The target is an HTH luxR-type domain-containing protein from Pseudomonadota.

Target sequence: MEATVETAPAGGPVSPLVQLTPTQMKVLRGVHSGQLNKQIAYELGIAEATVKAHMTALMRKLNVRNRTQVAIAAQALQI

Starting antibody Fv, numbered sequentially along each chain: VH: QVQLVQSGAEVKKPGASVKVSCKAFGYTFTDYIIHWVRQAPGQGLEWVGWILPYSGKTNYAQKFQGRVTMTRDTSISTAYMELSRLRSDDTAVYYCARRSFYISGFDIWGQGTMVTVSS VL: DIQMTQSPSSVSASVGDRVTIACRASESIANVLNWYQQRPGKAPQLLIYAASKLHSGVPSRFSGSGSGTDFTLTINSLQPEDFATYYCQQNFDPPSTFGGGTKLEIK

Here is the predicted structure of the unmutated complex.
Amino acid sequence: MEATVETAPAGGPVSPLVQLTPTQMKVLRGVHSGQLNKQIAYELGIAEATVKAHMTALMRKLNVRNRTQVAIAAQALQI
Amino acid sequence: QVQLVQSGAEVKKPGASVKVSCKAFGYTFTDYIIHWVRQAPGQGLEWVGWILPYSGKTNYAQKFQGRVTMTRDTSISTAYMELSRLRSDDTAVYYCARRSFYISGFDIWGQGTMVTVSS
Amino acid sequence: DIQMTQSPSSVSASVGDRVTIACRASESIANVLNWYQQRPGKAPQLLIYAASKLHSGVPSRFSGSGSGTDFTLTINSLQPEDFATYYCQQNFDPPSTFGGGTKLEIK
């Protein structure tokens, strides 16, 4: 059963990407590229725990519930 | 014993450059990130930037962009910070500190290097 | 940039006292908040990371709490070696930033 992903409000008046910090945008791009959290951490020079904290924050901003939905949202936003 | 040992105090005139060294002992230098933090006399702590010793990649605070260069020599487990076009308000103790890729805290600090900029 | 506001800027206390130091972030930093102790003339030393986790070798009289924007360092039963300056630091989003410090002085 495919989970129904509620598309982030990308078509609203303000794109959810505008709400992302530069670090959160880089994390989103890493997820979209299929990188693991520790690979993202290494590329950004931040701790893996900090990547996880950013993942939680960006999931809230994108109104999604997990990493798979983050990747789907990233694809829909054409990043 | 895990430690970071920094080069000695420097006295510089405005407009000059300074290069501070930070030698790592007792751990695998390329497994940790090196941060640089400064502290003006009687003041708080100010982040300057970091370097990834494995790759040489850097990230600088905007305030220092264009004046700071961080480098390393992995063969001698040493990181460097060079600050150019010095001004009197660059007078500070400059610290190097390491951080693992697992936690956000800086767990080992060098002893500090006093850089004095005066006419 | 994320601003870190520390309060109080100084506090006088006696050996055996309990002291609480506050740190506020200008926006959420999750739990990515570190506490450092700096004795006069020395480099800072890590006390607490991830808001509440004690660094190796730090006495249990130190504790940290909070998440999001509001954080607290508590020192129970002050010892003579605890008179120092304390800094909070966010390392959630670059540039990393520190609070202004809290100087803990003997009364």

Structures and outcomes alike are computed, so each verdict comes from a prediction rather than an assay.

## Step 1: VL Val32 and Phe92

Against the target, the variant with VL valine 32 to serine and VL phenylalanine 92 to serine is predicted to perform worse than the parent sequence, which stays. VL Val32 rests against target Thr50, while VL Phe92 covers target Ala53 and His54 and hydrogen-bonds to that histidine through its backbone. With two serines, the antibody cannot be placed confidently. Lost nonpolar surface is a likely cause, though neither substitution can be blamed alone.

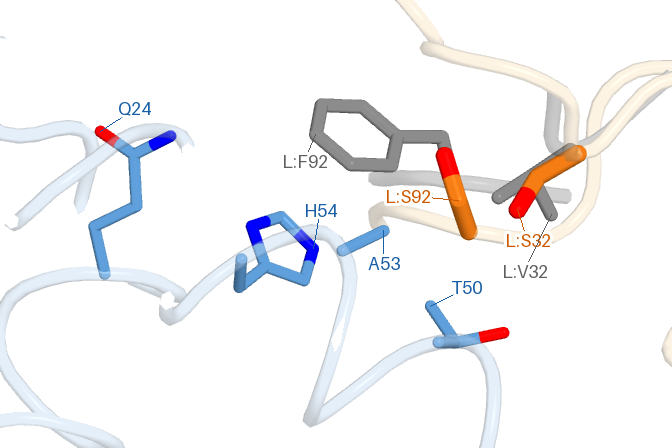
VL valine 32 to serine and phenylalanine 92 to serine are overlaid on the parent pose, with old side chains gray, new ones orange, and target Thr50, Ala53 and His54 blue. Only one of the repeated predictions is pictured each time, with dashes for its possible hydrogen bonds; the text follows the consensus of the predictions, so the two can differ.

## Step 2: VH Phe101

Following VH phenylalanine 101 to isoleucine, the complex shows impaired predicted binding, and phenylalanine is retained. Its ring lies against target Tyr42, and its backbone pairs with that of target Glu48. The variant has no reliable pose, perhaps because a beta-branched side chain hinders that pairing.

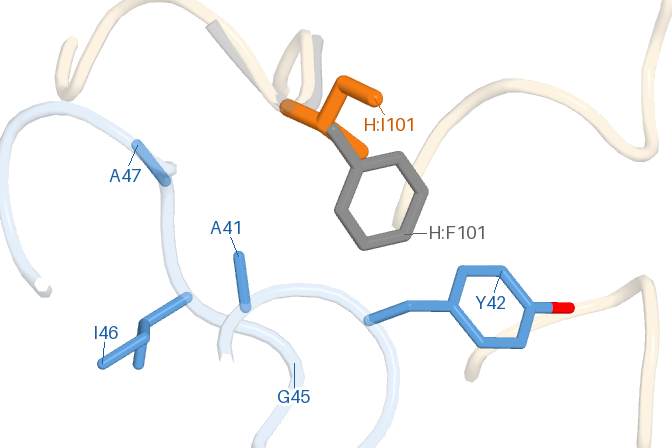
VH phenylalanine 101 to isoleucine is overlaid on the parent pose near target Tyr42 and Ile46.

## Step 3: VH Ser104

The computed effect of VH serine 104 to tryptophan on binding is detrimental, so it is dropped. This CDR-H3 serine only grazes target Ala47 and Thr50. With tryptophan the docking becomes uncertain, which suggests too little room for an indole ring.

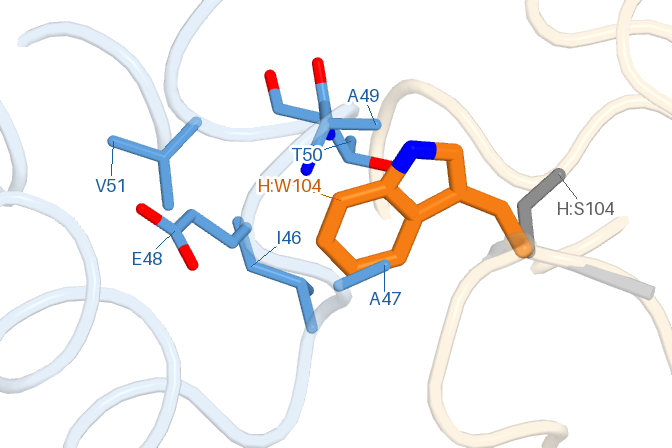
VH serine 104 to tryptophan is overlaid on the parent pose beside target Ala47 and Thr50.

## Step 4: VH Phe101

Introduced into this binder, VH phenylalanine 101 to arginine is a predicted improvement for binding, and the variant becomes the parent sequence. The backbone hydrogen bond to target Glu48 survives, while both this position and VH Tyr54 stop packing against target Tyr42. The phenyl ring therefore looks dispensable. Arginine may suit a partly exposed site near a glutamate, but no new contact explains the gain.

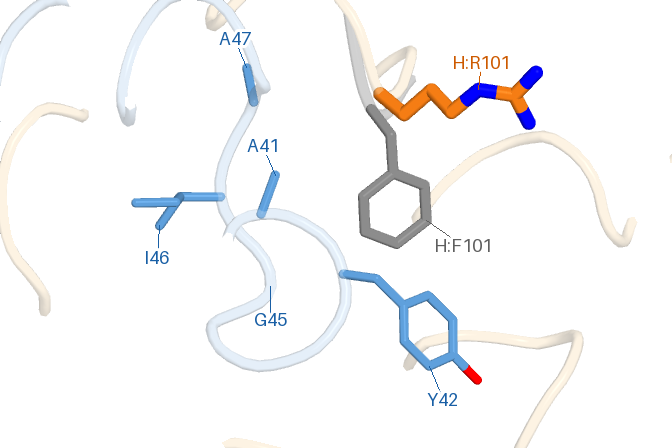
VH phenylalanine 101 to arginine is shown with target Tyr42, Gly45 and Ile46.

## Step 5: VL Pro94

The VL proline 94 to aspartate variant is predicted to perform far worse than the parent sequence and is discarded. The proline only brushes target Thr23, yet the variant has no dependable binding mode. Proline may hold CDR-L3 in shape, and a second carboxylate beside VL Asp93 could also be costly.

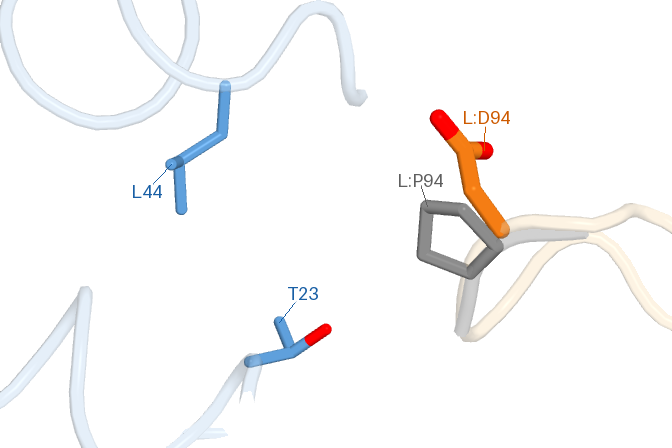
VL proline 94 to aspartate is overlaid on the parent pose near target Thr23 and Leu44.

## Step 6: VH Lys57

Following VH lysine 57 to tyrosine, modelled binding is severely impaired, so lysine stays. From CDR-H2 it donates a hydrogen bond to the backbone of target Glu43, whereas the tyrosine variant cannot be positioned with confidence. Carbonyls near a helix end are good partners for an ammonium group, and a stiff, neutral phenol is probably a poor substitute.

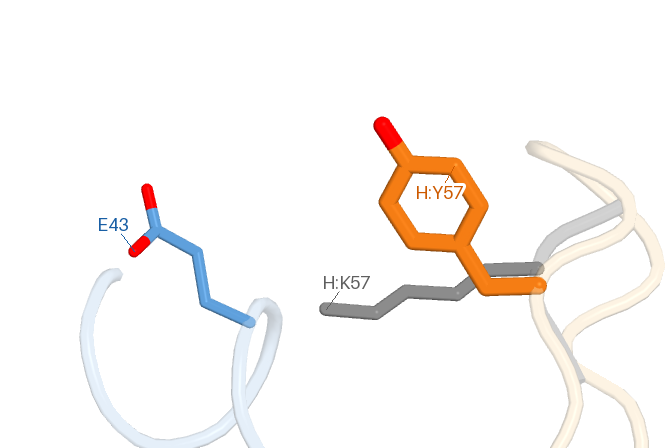
VH lysine 57 to tyrosine is shown beside target Glu43.

## Step 7: VH Ser104

The predicted effect of VH serine 104 to proline on binding is about neutral, and the parent sequence keeps serine. Both residues make only glancing contact with target Ala47 and Thr50. Taken with the tryptophan result, this suggests that compactness matters more here than the hydroxyl.

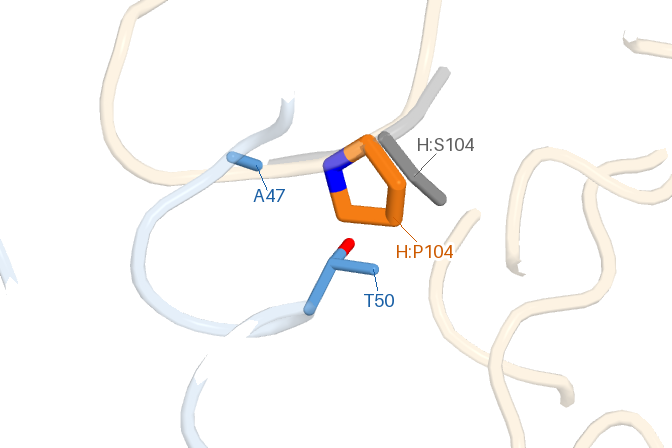
VH serine 104 to proline is shown with target Ala47 and Thr50.

## Step 8: VH Arg99 and Tyr102

Introduced together, VH arginine 99 to tyrosine and VH tyrosine 102 to histidine are a setback for predicted binding, and neither is kept. VH Arg99 hydrogen-bonds to the backbone of target Gly45 and lies along Ile46 and Ala47 in the same loop. Its replacement still touches target Ile46 but bonds to the Ala47 backbone instead. VH Tyr102 pairs backbone to backbone with target Ala49, whereas histidine holds no steady contact.

The light chain's contacts shift too: VL Phe92 takes over target Thr50 from VL Val32, and VL Pro94 meets target Ile46. These additions apparently cannot offset the disturbed CDR-H3, though the two substitutions' shares are unknown.

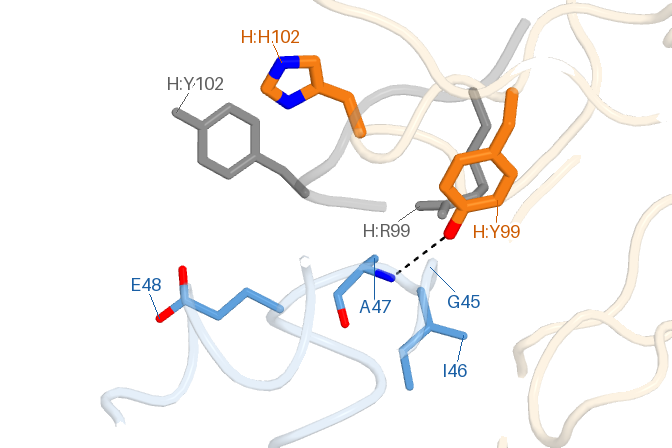
VH arginine 99 to tyrosine and tyrosine 102 to histidine are shown against target Gly45 through Glu48.

## Step 9: VH Ile33 and Tyr54

The variant with VH isoleucine 33 to valine and VH tyrosine 54 to lysine is predicted to perform better than the parent sequence and replaces it. VH residue 33 has no stable target contact before or after, and VH residue 54 merely skims target Tyr42 in both. The new interaction is next door, a hydrogen bond between the VH Ser55 backbone and target Tyr42. CDR-H2 may settle differently, but neither substitution can take the credit alone.

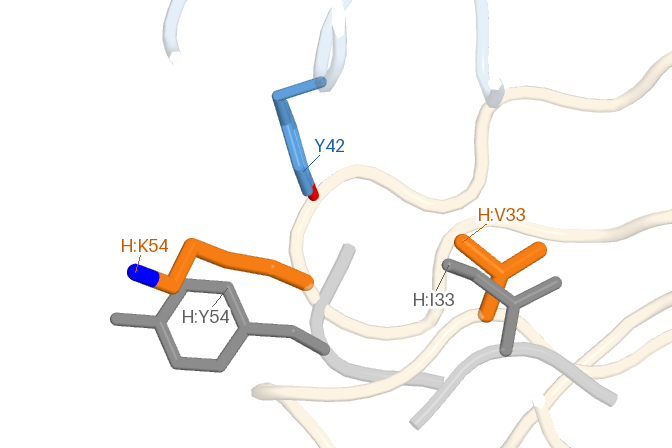
VH isoleucine 33 to valine and tyrosine 54 to lysine are shown with target Tyr42.

## Step 10: VL Val32

Following VL valine 32 to asparagine, the complex shows greatly impaired predicted binding, and valine remains. In this parent it sits lightly against target Thr50 and Ala53. Asparagine gains a hydrogen bond to that threonine, but VH Tyr102 loses its packing against target Glu48. One new bond may not repay the cost of stripping water from an amide and unsettling CDR-H3.

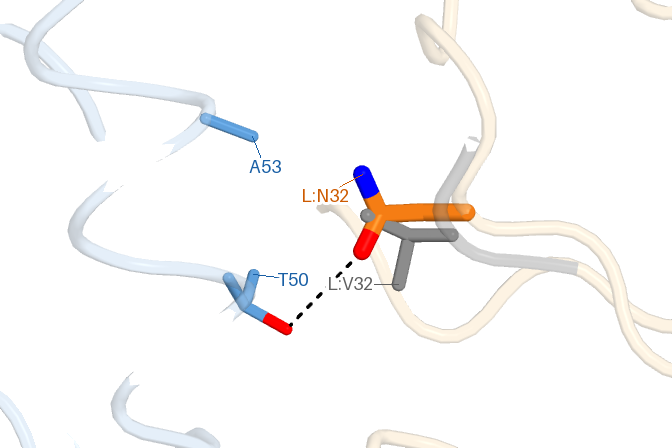
VL valine 32 to asparagine is shown beside target Thr50 and Ala53.

## Step 11: VL Asp93

The computed effect of VL aspartate 93 to glutamate on binding is favorable, and it is carried forward. Aspartate hydrogen-bonds only to target Thr23. Glutamate packs against that residue, bonds to both its side chain and backbone, and also bonds to target Thr21. The extra methylene plausibly brings the carboxylate to the start of the helix, where negative charge is generally welcome. The gain comes even though VH Leu52 and Ser55 lose their contacts with target Tyr42.

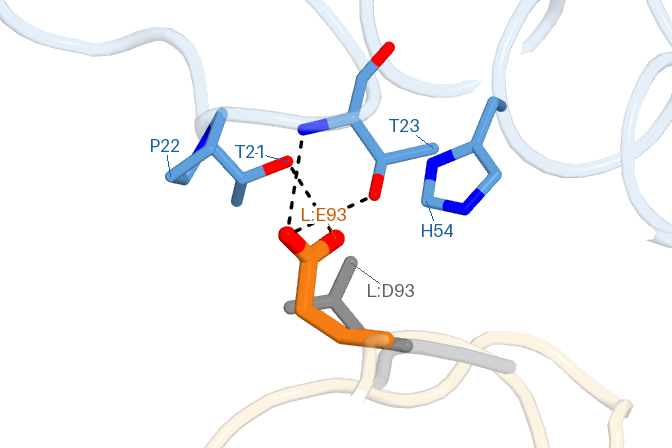
VL aspartate 93 to glutamate is shown with target Thr21, Pro22 and Thr23.

## Step 12: VH Leu52 and VL Glu93

Introduced together, VH leucine 52 to isoleucine and VL glutamate 93 to aspartate are roughly neutral for predicted binding, leaving the parent sequence unchanged. Either VH residue packs against target Gly45, while the VL aspartate falls back to bonding with target Thr23 alone. The contacts do not explain the tie: isoleucine may compensate, or glutamate's advantage may depend on context.

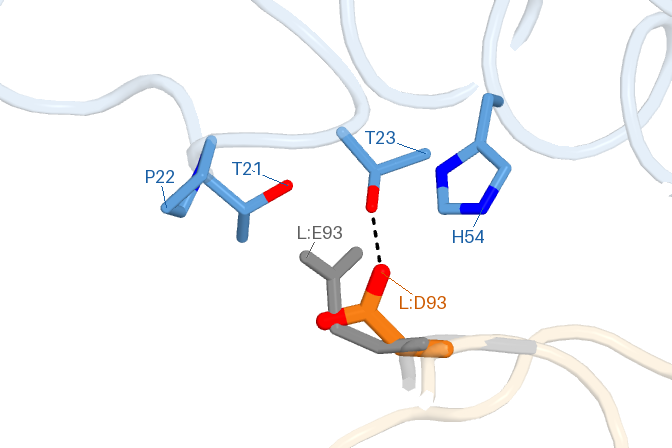
VL glutamate 93 to aspartate is shown near target Thr21 and Thr23.

## Step 13: VH Tyr32

The VH tyrosine 32 to histidine variant is predicted to perform worse than the parent sequence and is set aside. Neither residue steadily touches the target. Elsewhere, VH Leu52 trades target Gly45 for Tyr42, and VH Arg99 adds a hydrogen bond to the target Ile46 backbone. The cost is presumably indirect, perhaps through the tyrosine's support of neighboring loops.

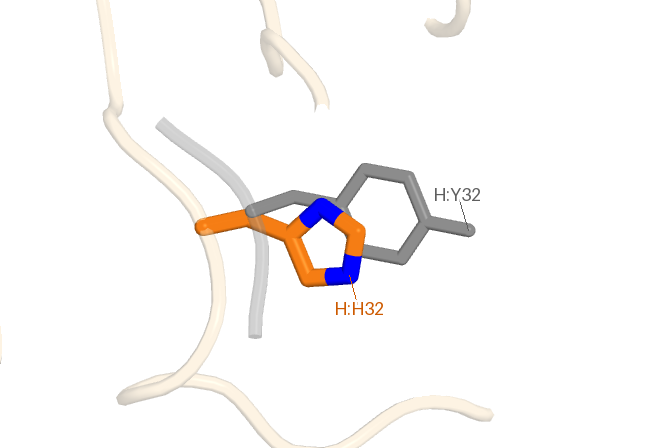
VH tyrosine 32 to histidine is shown with no target residue close enough to draw.

## Step 14: VL Glu93 and Pro94

Following VL glutamate 93 to threonine and VL proline 94 to valine, modelled binding is severely impaired, and both are dropped. The hydrogen bonds to target Thr21 and Thr23 vanish, leaving the new threonine just brushing target His54. Valine loses even the proline's faint touch on target Thr23. The missing bonds are a plausible cause, but both variants lacking this proline fare very badly, so loop shape may also contribute.

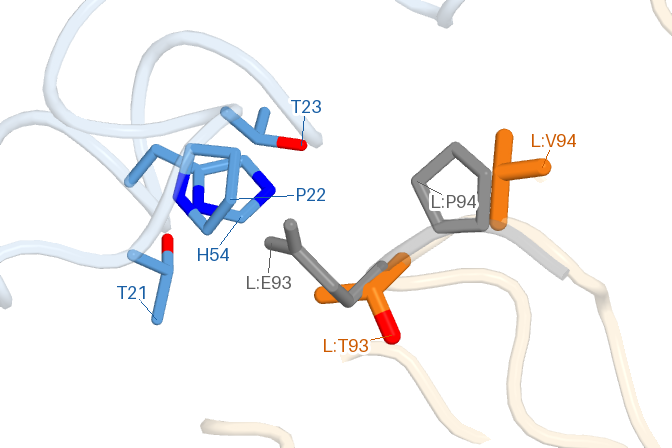
VL glutamate 93 to threonine and proline 94 to valine are shown with target Thr21, Thr23 and His54.

## Step 15: VL Val32

The predicted effect of VL valine 32 to leucine on binding is detrimental, so valine stays again. Leucine packs against target Thr50, where valine only grazes it and target Ala53. Closer contact has now failed with both a polar and a nonpolar side chain, suggesting that valine's compact shape is what fits.

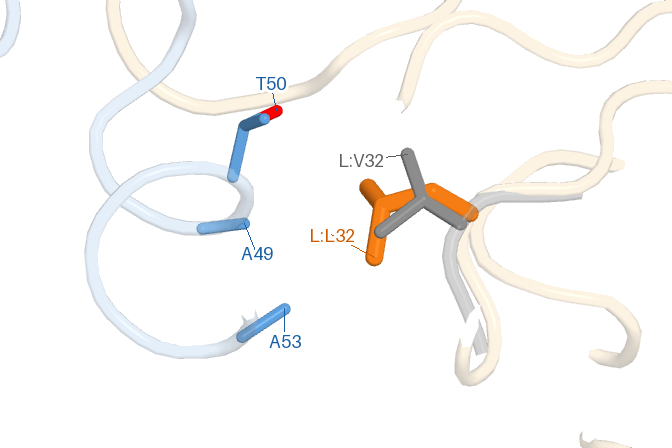
VL valine 32 to leucine is shown beside target Ala49, Thr50 and Ala53.

## Step 16: VL Ala30

Introduced into this binder, VL alanine 30 to isoleucine is an improvement for predicted binding and joins the parent sequence. Alanine scarcely reaches target Ala53, while isoleucine lies across Ala53, Thr56 and Ala57 on one face of that helix. Their methyl groups probably offer a shallow nonpolar patch that the larger side chain can cover.

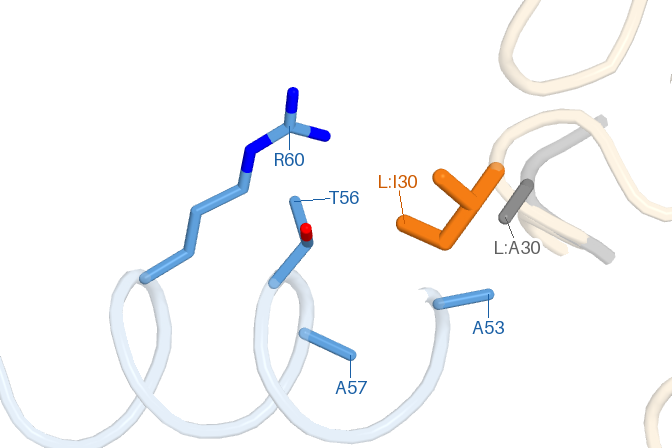
VL alanine 30 to isoleucine is shown against target Ala53, Thr56, Ala57 and Arg60.

## Step 17: VH Arg99 and Arg101

The variant with VH arginine 99 to serine and VH arginine 101 to histidine is predicted to perform far worse than the parent sequence, which stands. VH Arg99 holds the target loop from Gly45 to Ala47, and VH Arg101 pairs with the target Glu48 backbone. The variant yields no trustworthy pose. Serine is probably too short to span that loop, but the histidine's part cannot be separated out.

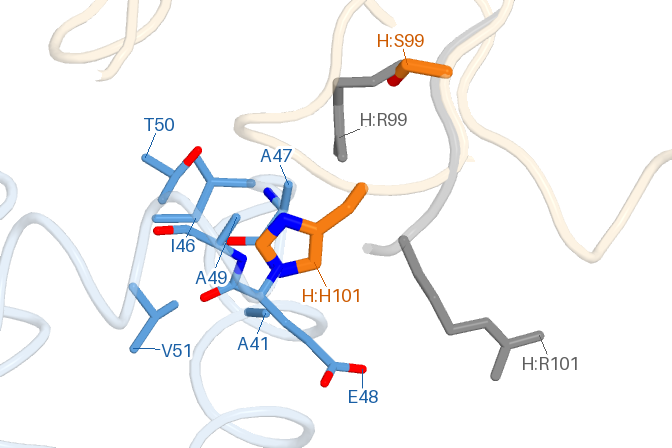
VH arginine 99 to serine and arginine 101 to histidine are overlaid on the parent pose near target Ile46, Ala47 and Glu48.

## The final design and what the target wants

The best design carries VH isoleucine 33 to valine, tyrosine 54 to lysine and phenylalanine 101 to arginine, with VL alanine 30 to isoleucine and aspartate 93 to glutamate. It is predicted to bind far better than the starting antibody, with a confidently modelled interface.

Final sequence: VH: QVQLVQSGAEVKKPGASVKVSCKAFGYTFTDYVIHWVRQAPGQGLEWVGWILPKSGKTNYAQKFQGRVTMTRDTSISTAYMELSRLRSDDTAVYYCARRSRYISGFDIWGQGTMVTVSS VL: DIQMTQSPSSVSASVGDRVTIACRASESIINVLNWYQQRPGKAPQLLIYAASKLHSGVPSRFSGSGSGTDFTLTINSLQPEDFATYYCQQNFEPPSTFGGGTKLEIK

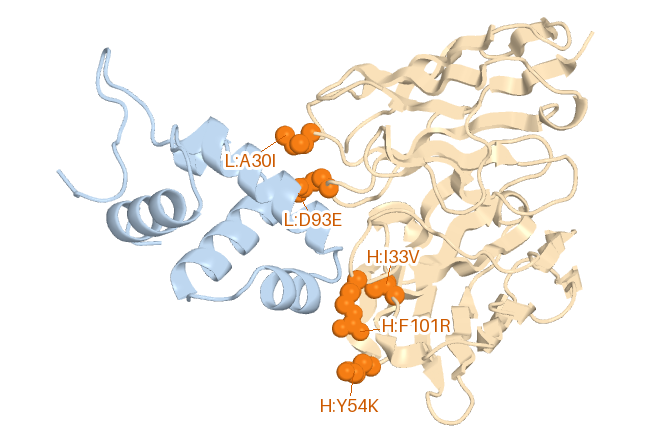
The whole final complex is shown with the target pale blue, the binder pale orange, and side chains that differ from the start as orange spheres.

The predictions favor a heavy chain that engages the target's backbone from Glu43 to Ala49. Long, basic side chains at VH Lys57 and Arg99 donate hydrogen bonds, VH Arg101 and Tyr102 pair through their own backbones, and the nonpolar VH Trp50 and Leu52 cover target Gly45. At VH 101, arginine is preferred to phenylalanine, and phenylalanine to isoleucine.

From the light chain, they favor nonpolar cover of the helix around target Ala53, supplied by VL Ile30 and Phe92, with a compact valine at VL 32. They also favor a carboxylate at VL 93 beside an intact VL Pro94. Glutamate reaches both target Thr21 and Thr23, although aspartate ties with it when paired with VH Ile52.

The predictions argue against bulk at VH 104, larger or polar residues at VL 32, and replacing VH Lys57 or, judging from paired substitutions, VH Arg99. They also urge care with VH Tyr32 and VL Pro94, which seem to matter despite little or no contact with the target.